The binder covered a largely helical, hydrophobic surface on an HTH arsR-type domain-containing protein from unclassified Candidatus Saccharibacteria. Leucines, isoleucines and valines from both ends of the target chain formed this patch, with charged and polar residues along its rim.

Target sequence: MADMMHPQSIEILKALADDVRLSVVRYLAKQPGVIPSCDVVQSCASLMELSQPTMSHHLKKLVEAGVLVLEKRKTENFYTVNRSLCREVGIDIDKL

Starting binder, a 69-residue minibinder: MKKILSKKEKAENIKFFRLILDQLSDKAQEFYKELASKEDKSEKDIESLAELELQFKVFAEYYERLAKQ

Folding the sequences together gives this model.
């Protein structure tokens, strides 16, 4: 994106200013592929000992900010790290 | 049963967030320098400089929060 404002960079910072959401993004960035949305909720909630609704709330915030994308593939939804938007605003997830 | 994130996990999160903040700040500064150096600035260029200055204030606030940890 060539927009001079970079409004998404502040929204991304707001979404990442949380220990749970930072841990989720670090977890997802290490995965070799895409993971079904229910598996992400279940695994991350278990690892951090949070309820699944609480974890879903955090994932929703990451999607709303554009850090994650929720994609439908055939019959399932998947979370992926939105590397293209992150790079557009100046974040290289793979260098973190 | 709830667990609190470990001190190691929190330290890694602070490091991760700091690196993201550094990347965003560096890119904003590069863009600011390019716009500020233009001899023939448009109204959009001037607006973009003002918006970048506001972004620097937000970056400074987050750096301050990290320093308190």
């Amino acid at each position: 994106m060539a927009d001079m404002m970079h409004p998404q960079s502040i929204e991304i910072l707001k979404a990442l200013a949380d220990d749970v959401r930072l841990s989720v993004v670090r977890y997802l960035a290490k995965q070799p592929g895409v993971i079904p949305s229910c598996d992400v909720v279940q695994s991350c909630a278990s690892l951090m000992e949070l309820s699944q609704p609480t974890m879903s709330h955090h994932l929703k915030k990451l999607v709303e900010a554009g850090v994650l994308v929720l994609e439908k593939r055939k019959t399932e939804n998947f979370y992926t790290v939105n590397r293209s938007l992150c790079r557009e605003v100046g974040i290289d997830i793979d260098k973190l | 049963m709830k667990k609190i994130l470990s001190k190691k996990e929190k330290a890694e999160n602070i490091k991760f967030f700091r690196l993201i903040l550094d990347q965003l700040s560096d890119k904003a500064q590069e863009f600011y320098k390019e716009l500020a150096s233009k001899e023939d600035k448009s109204e959009k260029d001037i607006e973009s400089l003002a918006e970048l200055e506001l972004q620097f204030k937000v970056f400074a606030e987050y750096y301050e929060r990290l320093a308190k940890q």

The binder's first helix made most of the contacts, while its second rested near the target's N-terminus. All structures and effects came from computational prediction, and none was measured. Each mutant was compared with the parent, the best design up to that point.

The first mutant had isoleucine in place of binder Leu19, which packed against target Leu96, and leucine in place of Asp45, which had no steady contact. Predicted binding after these substitutions was far weaker. No reliable pose emerged, so neither could be singled out, and the parent was kept.

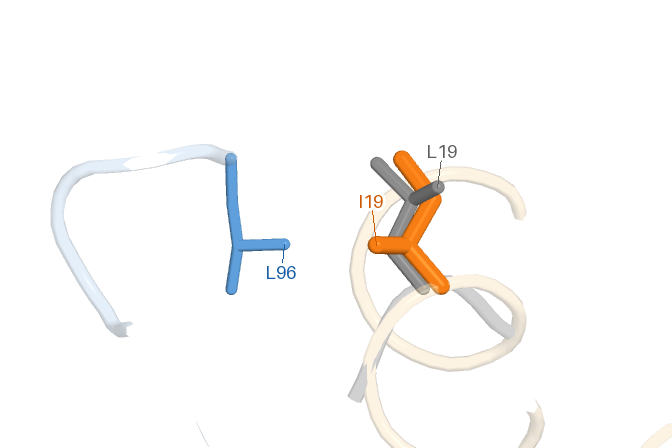
Isoleucine in place of binder Leu19 near target Leu96, with the old side chain gray, the new one orange and target residues blue. Here and below, any dashes link polar atoms that lie close in one sampled model; the text follows the consensus of the predictions, so the two can differ.

Next came glycine in place of binder Ile20 and methionine in place of Gln23. Ile20 had nestled against target Leu16, Ile91 and Leu96, while Gln23 lay on Ile91 and hydrogen-bonded to the Asp92 backbone. The computed verdict was severe impairment. Gly20 only grazed target Ile91, Met23 only grazed Gly90, and the binder shifted, losing contacts with Ser23 and Arg26. Removing a hydrophobic side chain and a hydrogen bond together probably loosened the helix's hold.

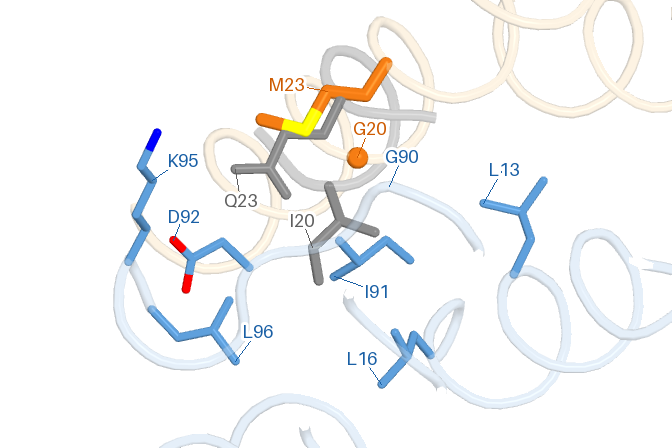
Glycine in place of binder Ile20 and methionine in place of Gln23, with target Leu16, Gly90, Ile91, Asp92 and Leu96.

Another mutant carried tyrosine in place of binder Phe31, whose ring touched target Met4. Modelled binding stayed about level, and the parent remained. Tyr31 found no steady partner, suggesting that this peripheral contact contributed little.

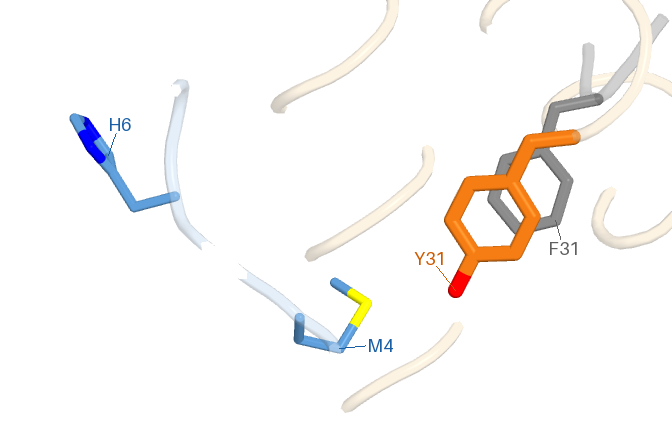
Tyrosine in place of binder Phe31, with target Met4 and His6.

Aspartate was then put in place of binder Phe16, which packed against target Leu22, Val25, Arg26 and Leu96. Predicted binding was about the same, and the substitution was not retained. Asp16 still touched target Leu96 and formed a salt bridge with Arg26, although some neighbouring packing disappeared. At this boundary between hydrophobic and charged surface, the ion pair may have offset the missing ring.

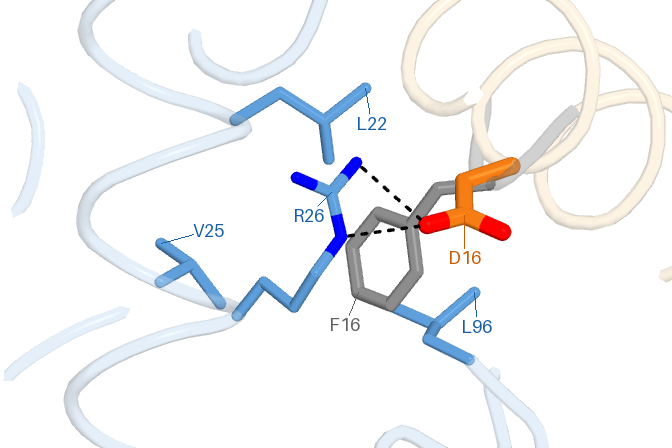
Aspartate in place of binder Phe16, with target Leu22, Val25, Arg26 and Leu96.

The next mutant combined arginine in place of binder Lys10 with glutamine in place of Asn13. Lys10 had brushed target Asp19, whereas Asn13 hydrogen-bonded to Asp19, Ser23 and Arg26 and packed on Leu22. The model's verdict was a large impairment. Arg10 made no steady contact, and Gln13 merely rested on target Asp19 and Leu22. Binder Glu9 lost its bonds to target Ser23 and Arg26, and Glu12 paired with that arginine instead. These rearrangements did not establish which substitution was responsible.

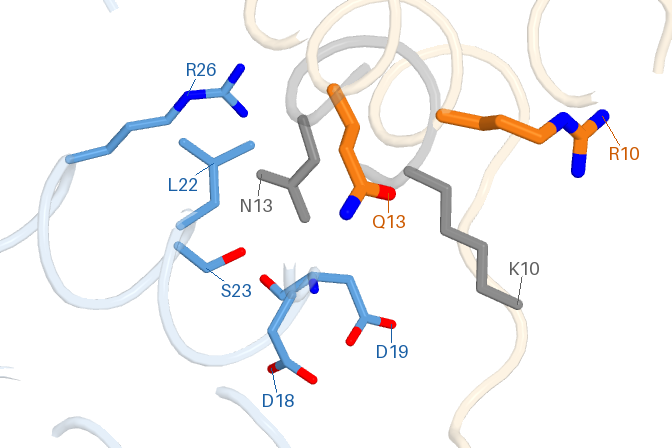
Arginine in place of binder Lys10 and glutamine in place of Asn13, with target Asp19, Leu22, Ser23 and Arg26.

Leucine in place of binder Asn13, at that same polar cluster, was tried with tyrosine in place of Lys3, a loop residue without a steady contact. Expected binding dropped sharply. The complex had no dependable pose, leaving the two effects unresolved.

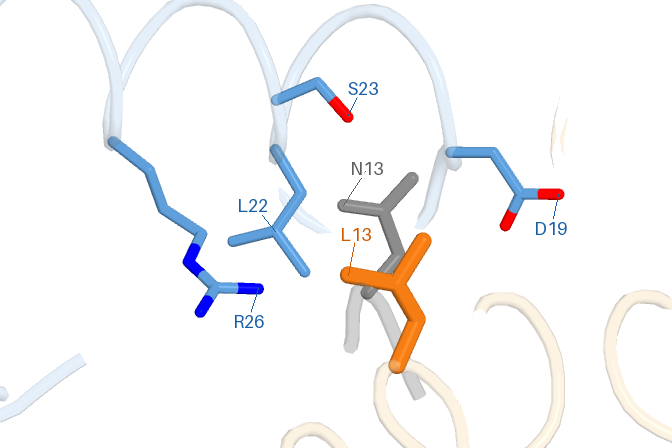
Leucine in place of binder Asn13, with target Asp19, Leu22, Ser23 and Arg26.

Glutamine in place of binder Glu9 was paired with tyrosine in place of Phe16. Glu9 had hydrogen-bonded to target Ser23 and formed a salt bridge with Arg26, and Phe16 had covered Leu22, Val25, Arg26 and Leu96. Computed binding was essentially the same, so the parent stood. Gln9 barely reached target Arg26, and Tyr16 kept only Arg26 and Leu96. Binder Glu12 took over the salt bridge, which may have cushioned the change.

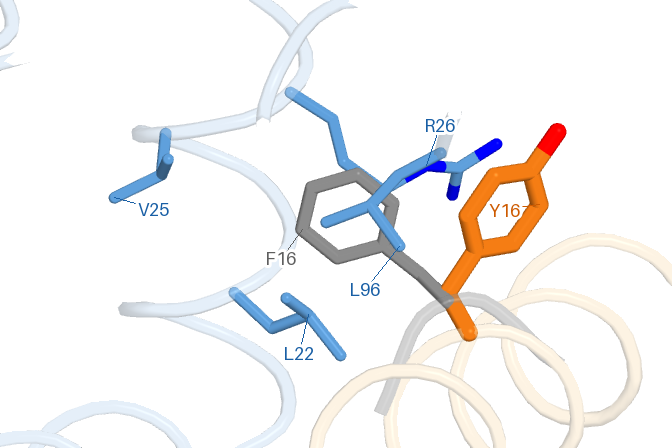
Tyrosine in place of binder Phe16, with target Leu22, Val25, Arg26 and Leu96.

A further mutant had methionine in place of binder Phe16, beside target Arg26 and Leu96, and aspartate in place of Phe17, which lay against target Leu13, Leu16, Ala17 and Leu22. The predicted verdict was major impairment. The binder adopted a different pose, with Met16 on target Arg26 and Leu96 and Asp17 paired with Arg26. Because position 16 had tolerated other residues, the likelier cause was Asp17, a charge poorly suited to the hydrophobic patch.

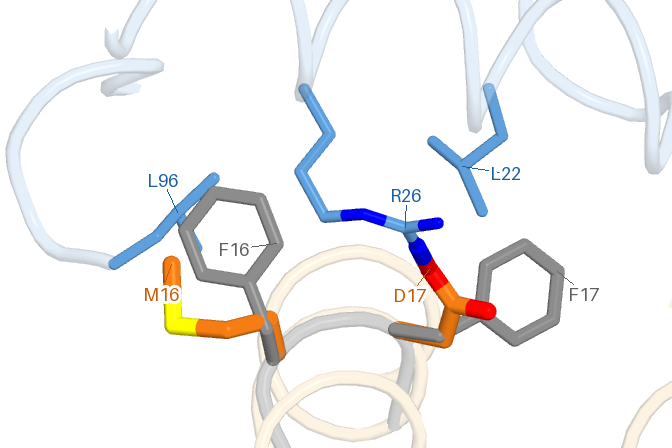
Methionine in place of binder Phe16 and aspartate in place of Phe17, with the old binder laid onto the new pose beside target Leu22, Arg26 and Leu96.

Asparagine then went in place of binder Lys10, at the edge of target Asp19, and aspartate in place of Asn13, the hydrogen-bonding partner of Asp19, Ser23 and Arg26. Modelled binding dropped steeply. Asn10 had no steady contact. Asp13 formed a salt bridge with target Arg26 but sat close to Asp19, and binder Leu5 and Glu9 lost contacts. Repulsion between the aspartates was a plausible cause, as was removal of the nearby lysine's positive charge.

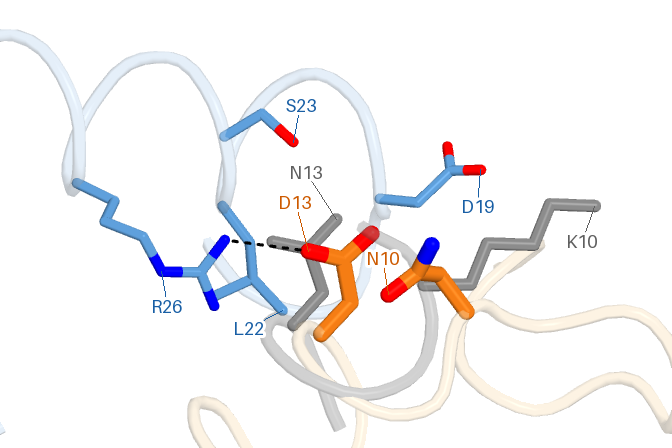
Asparagine in place of binder Lys10 and aspartate in place of Asn13, with target Asp19, Leu22, Ser23 and Arg26.

Leucine in place of binder Asn13 was also tried alone, removing the amide that bonded to target Asp19, Ser23 and Arg26. Predicted binding was stronger, and this mutant became the parent. The new leucine packed against target Asp19, Leu22 and Ser23. Binder Lys10 gained a salt bridge with target Asp19, Glu12 replaced Glu9 as the partner of Arg26, and Phe59 reached Ile10. Nonpolar packing flanked by ion pairs apparently served better than the original hydrogen bonds. The result also implicated Tyr3, alone or in combination, in the earlier loss with this leucine.

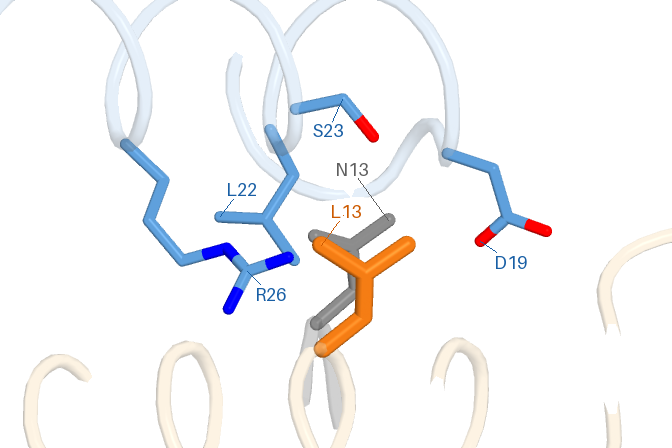
Leucine in place of binder Asn13, with target Asp19, Leu22, Ser23 and Arg26.

The new parent received lysine in place of Glu51, a second-helix residue that just touched target Met5. The computed verdict was severe impairment. No trustworthy pose remained, and so slight a contact did not explain the loss. Reversing the charge may have disturbed the binder itself.

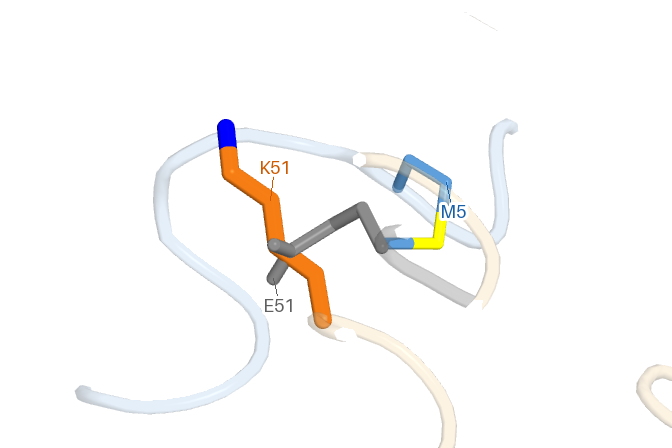
Lysine in place of binder Glu51, with target Met5.

Glutamate in place of binder Asp45 was combined with tyrosine in place of Leu54, neither original residue having a steady target contact. Expected binding dropped a long way. The model could not place the binder with confidence, and the contacts offered no explanation.

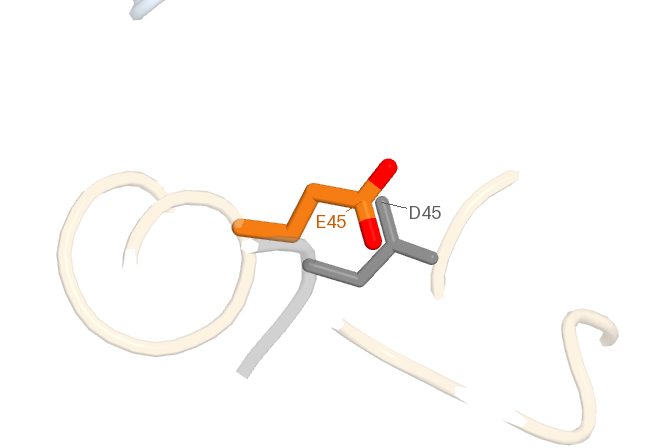
Glutamate in place of binder Asp45, with the mutant laid onto the parent's pose and no target residue close enough to draw.

Glutamate in place of binder Asp45, away from the interface, appeared again with asparagine in place of Gln55, which in this parent packed on target Ile10. Predicted binding was much weaker. Again there was no reliable pose. The shorter amide might have fallen short of the target's N-terminal helix, but its effect was not isolated.

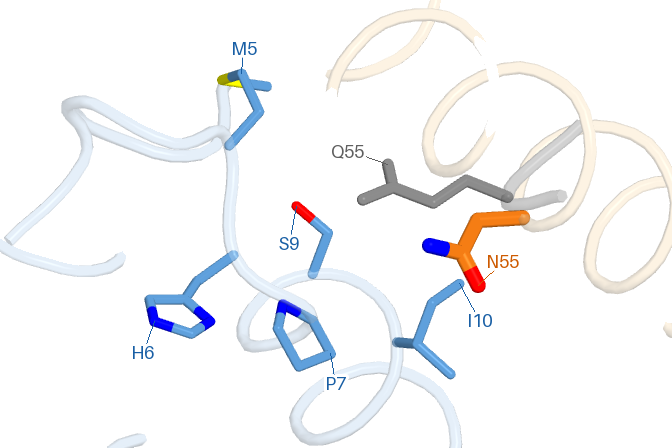
Asparagine in place of binder Gln55, with the mutant laid onto the parent's pose near target Met5, His6, Ser9 and Ile10.

The following mutant had histidine in place of binder Lys27, which lay on target Val89 and Gly90, and glutamine in place of Phe31, which now touched Met5. The modelled verdict was improvement, and both substitutions passed into the parent. His27 kept the lysine's packing and added a hydrogen bond to the target's Glu88 backbone, while Gln31 had no steady contact. Backbone carbonyls at the end of a helix are good acceptors, so the histidine offered a plausible explanation, though neither substitution was tested alone.

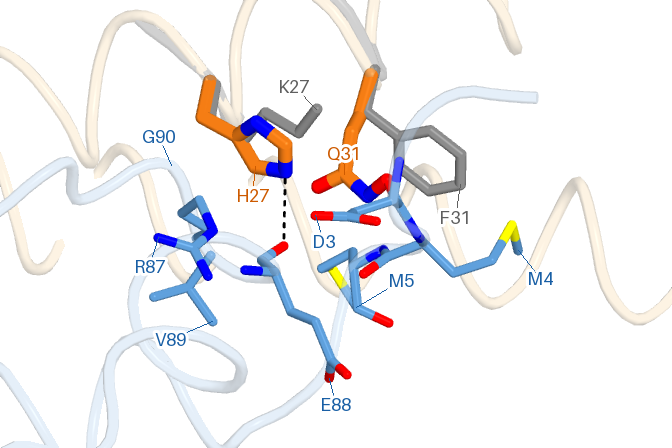
Histidine in place of binder Lys27 and glutamine in place of Phe31, with target Met4, Met5, Glu88, Val89 and Gly90.

Isoleucine in place of binder Leu35 was tried with glutamate in place of Asp45, both at positions without steady target contacts. Computed binding stayed roughly level, and neither was kept. The new residues also remained clear of the target. Tolerance of Glu45 here pointed to Tyr54 and Asn55 as the likelier causes of the earlier losses, although the parent had since changed.

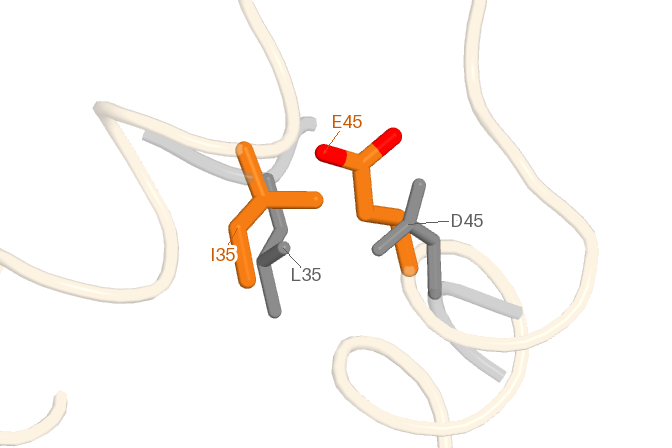
Isoleucine in place of binder Leu35 and glutamate in place of Asp45, with no target residue close enough to draw.

Asparagine was put in place of binder Gln23, which packed on target Ile91 and hydrogen-bonded to the Asp92 backbone. Predicted binding was far weaker. No dependable pose was found. Asparagine keeps the amide but is one methylene shorter, so reach probably mattered, and the earlier methionine had also failed to reproduce these contacts.

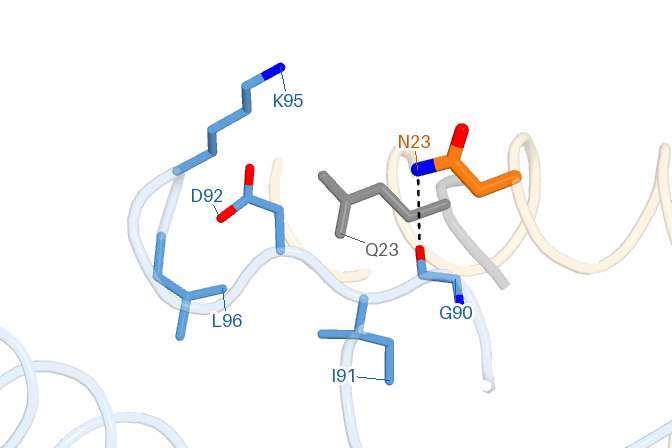
Asparagine in place of binder Gln23, with target Gly90, Ile91, Asp92 and Leu96.

The best design overall carried leucine in place of Asn13, histidine in place of Lys27 and glutamine in place of Phe31. It was predicted to bind better than the starting binder, with a confidently modelled interface.

Final sequence: MKKILSKKEKAELIKFFRLILDQLSDHAQEQYKELASKEDKSEKDIESLAELELQFKVFAEYYERLAKQ

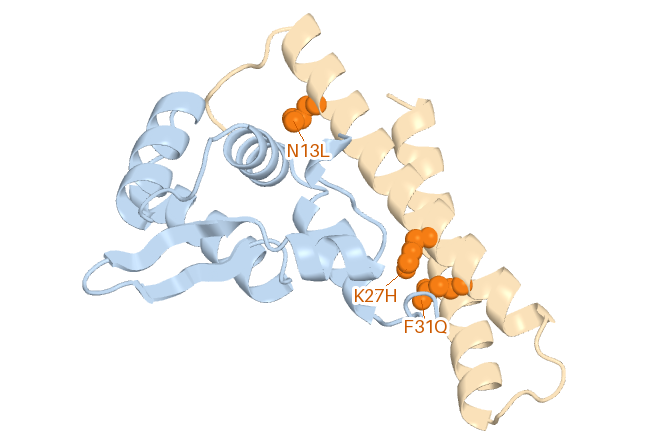
The final complex, with the target pale blue, the binder pale orange and side chains that differ from the start as orange spheres.

The predictions favored a hydrophobic stripe along the binder's first helix, with Phe17, Ile20, Leu21 and Leu24 covering target Leu13, Leu16, Leu22, Val89, Ile91 and Leu96. From the second helix, binder Val58, Phe59 and Tyr62 added packing on target Ile10, Leu13 and Ala17, though of all these positions only 17 and 20 were varied. At one end, the models preferred leucine at binder position 13, flanked by a positive Lys10 for target Asp19 and a negative Glu12 for Arg26. At the other, they favored side chains able to pack while bonding to the target backbone: Gln23 for Asp92 and, probably, His27 for Glu88. Binder positions 16 and 31 appeared tolerant.

The predictions argued against shortening binder Gln23 or reversing the charge of Glu51. With less certainty, because the substitutions came in pairs, they disfavored acidic residues at binder positions 13 and 17, glycine at 20, a shorter amide at 55, and tyrosine at 54 or in place of Lys3, which in the final model rested on target Met48 and Glu49.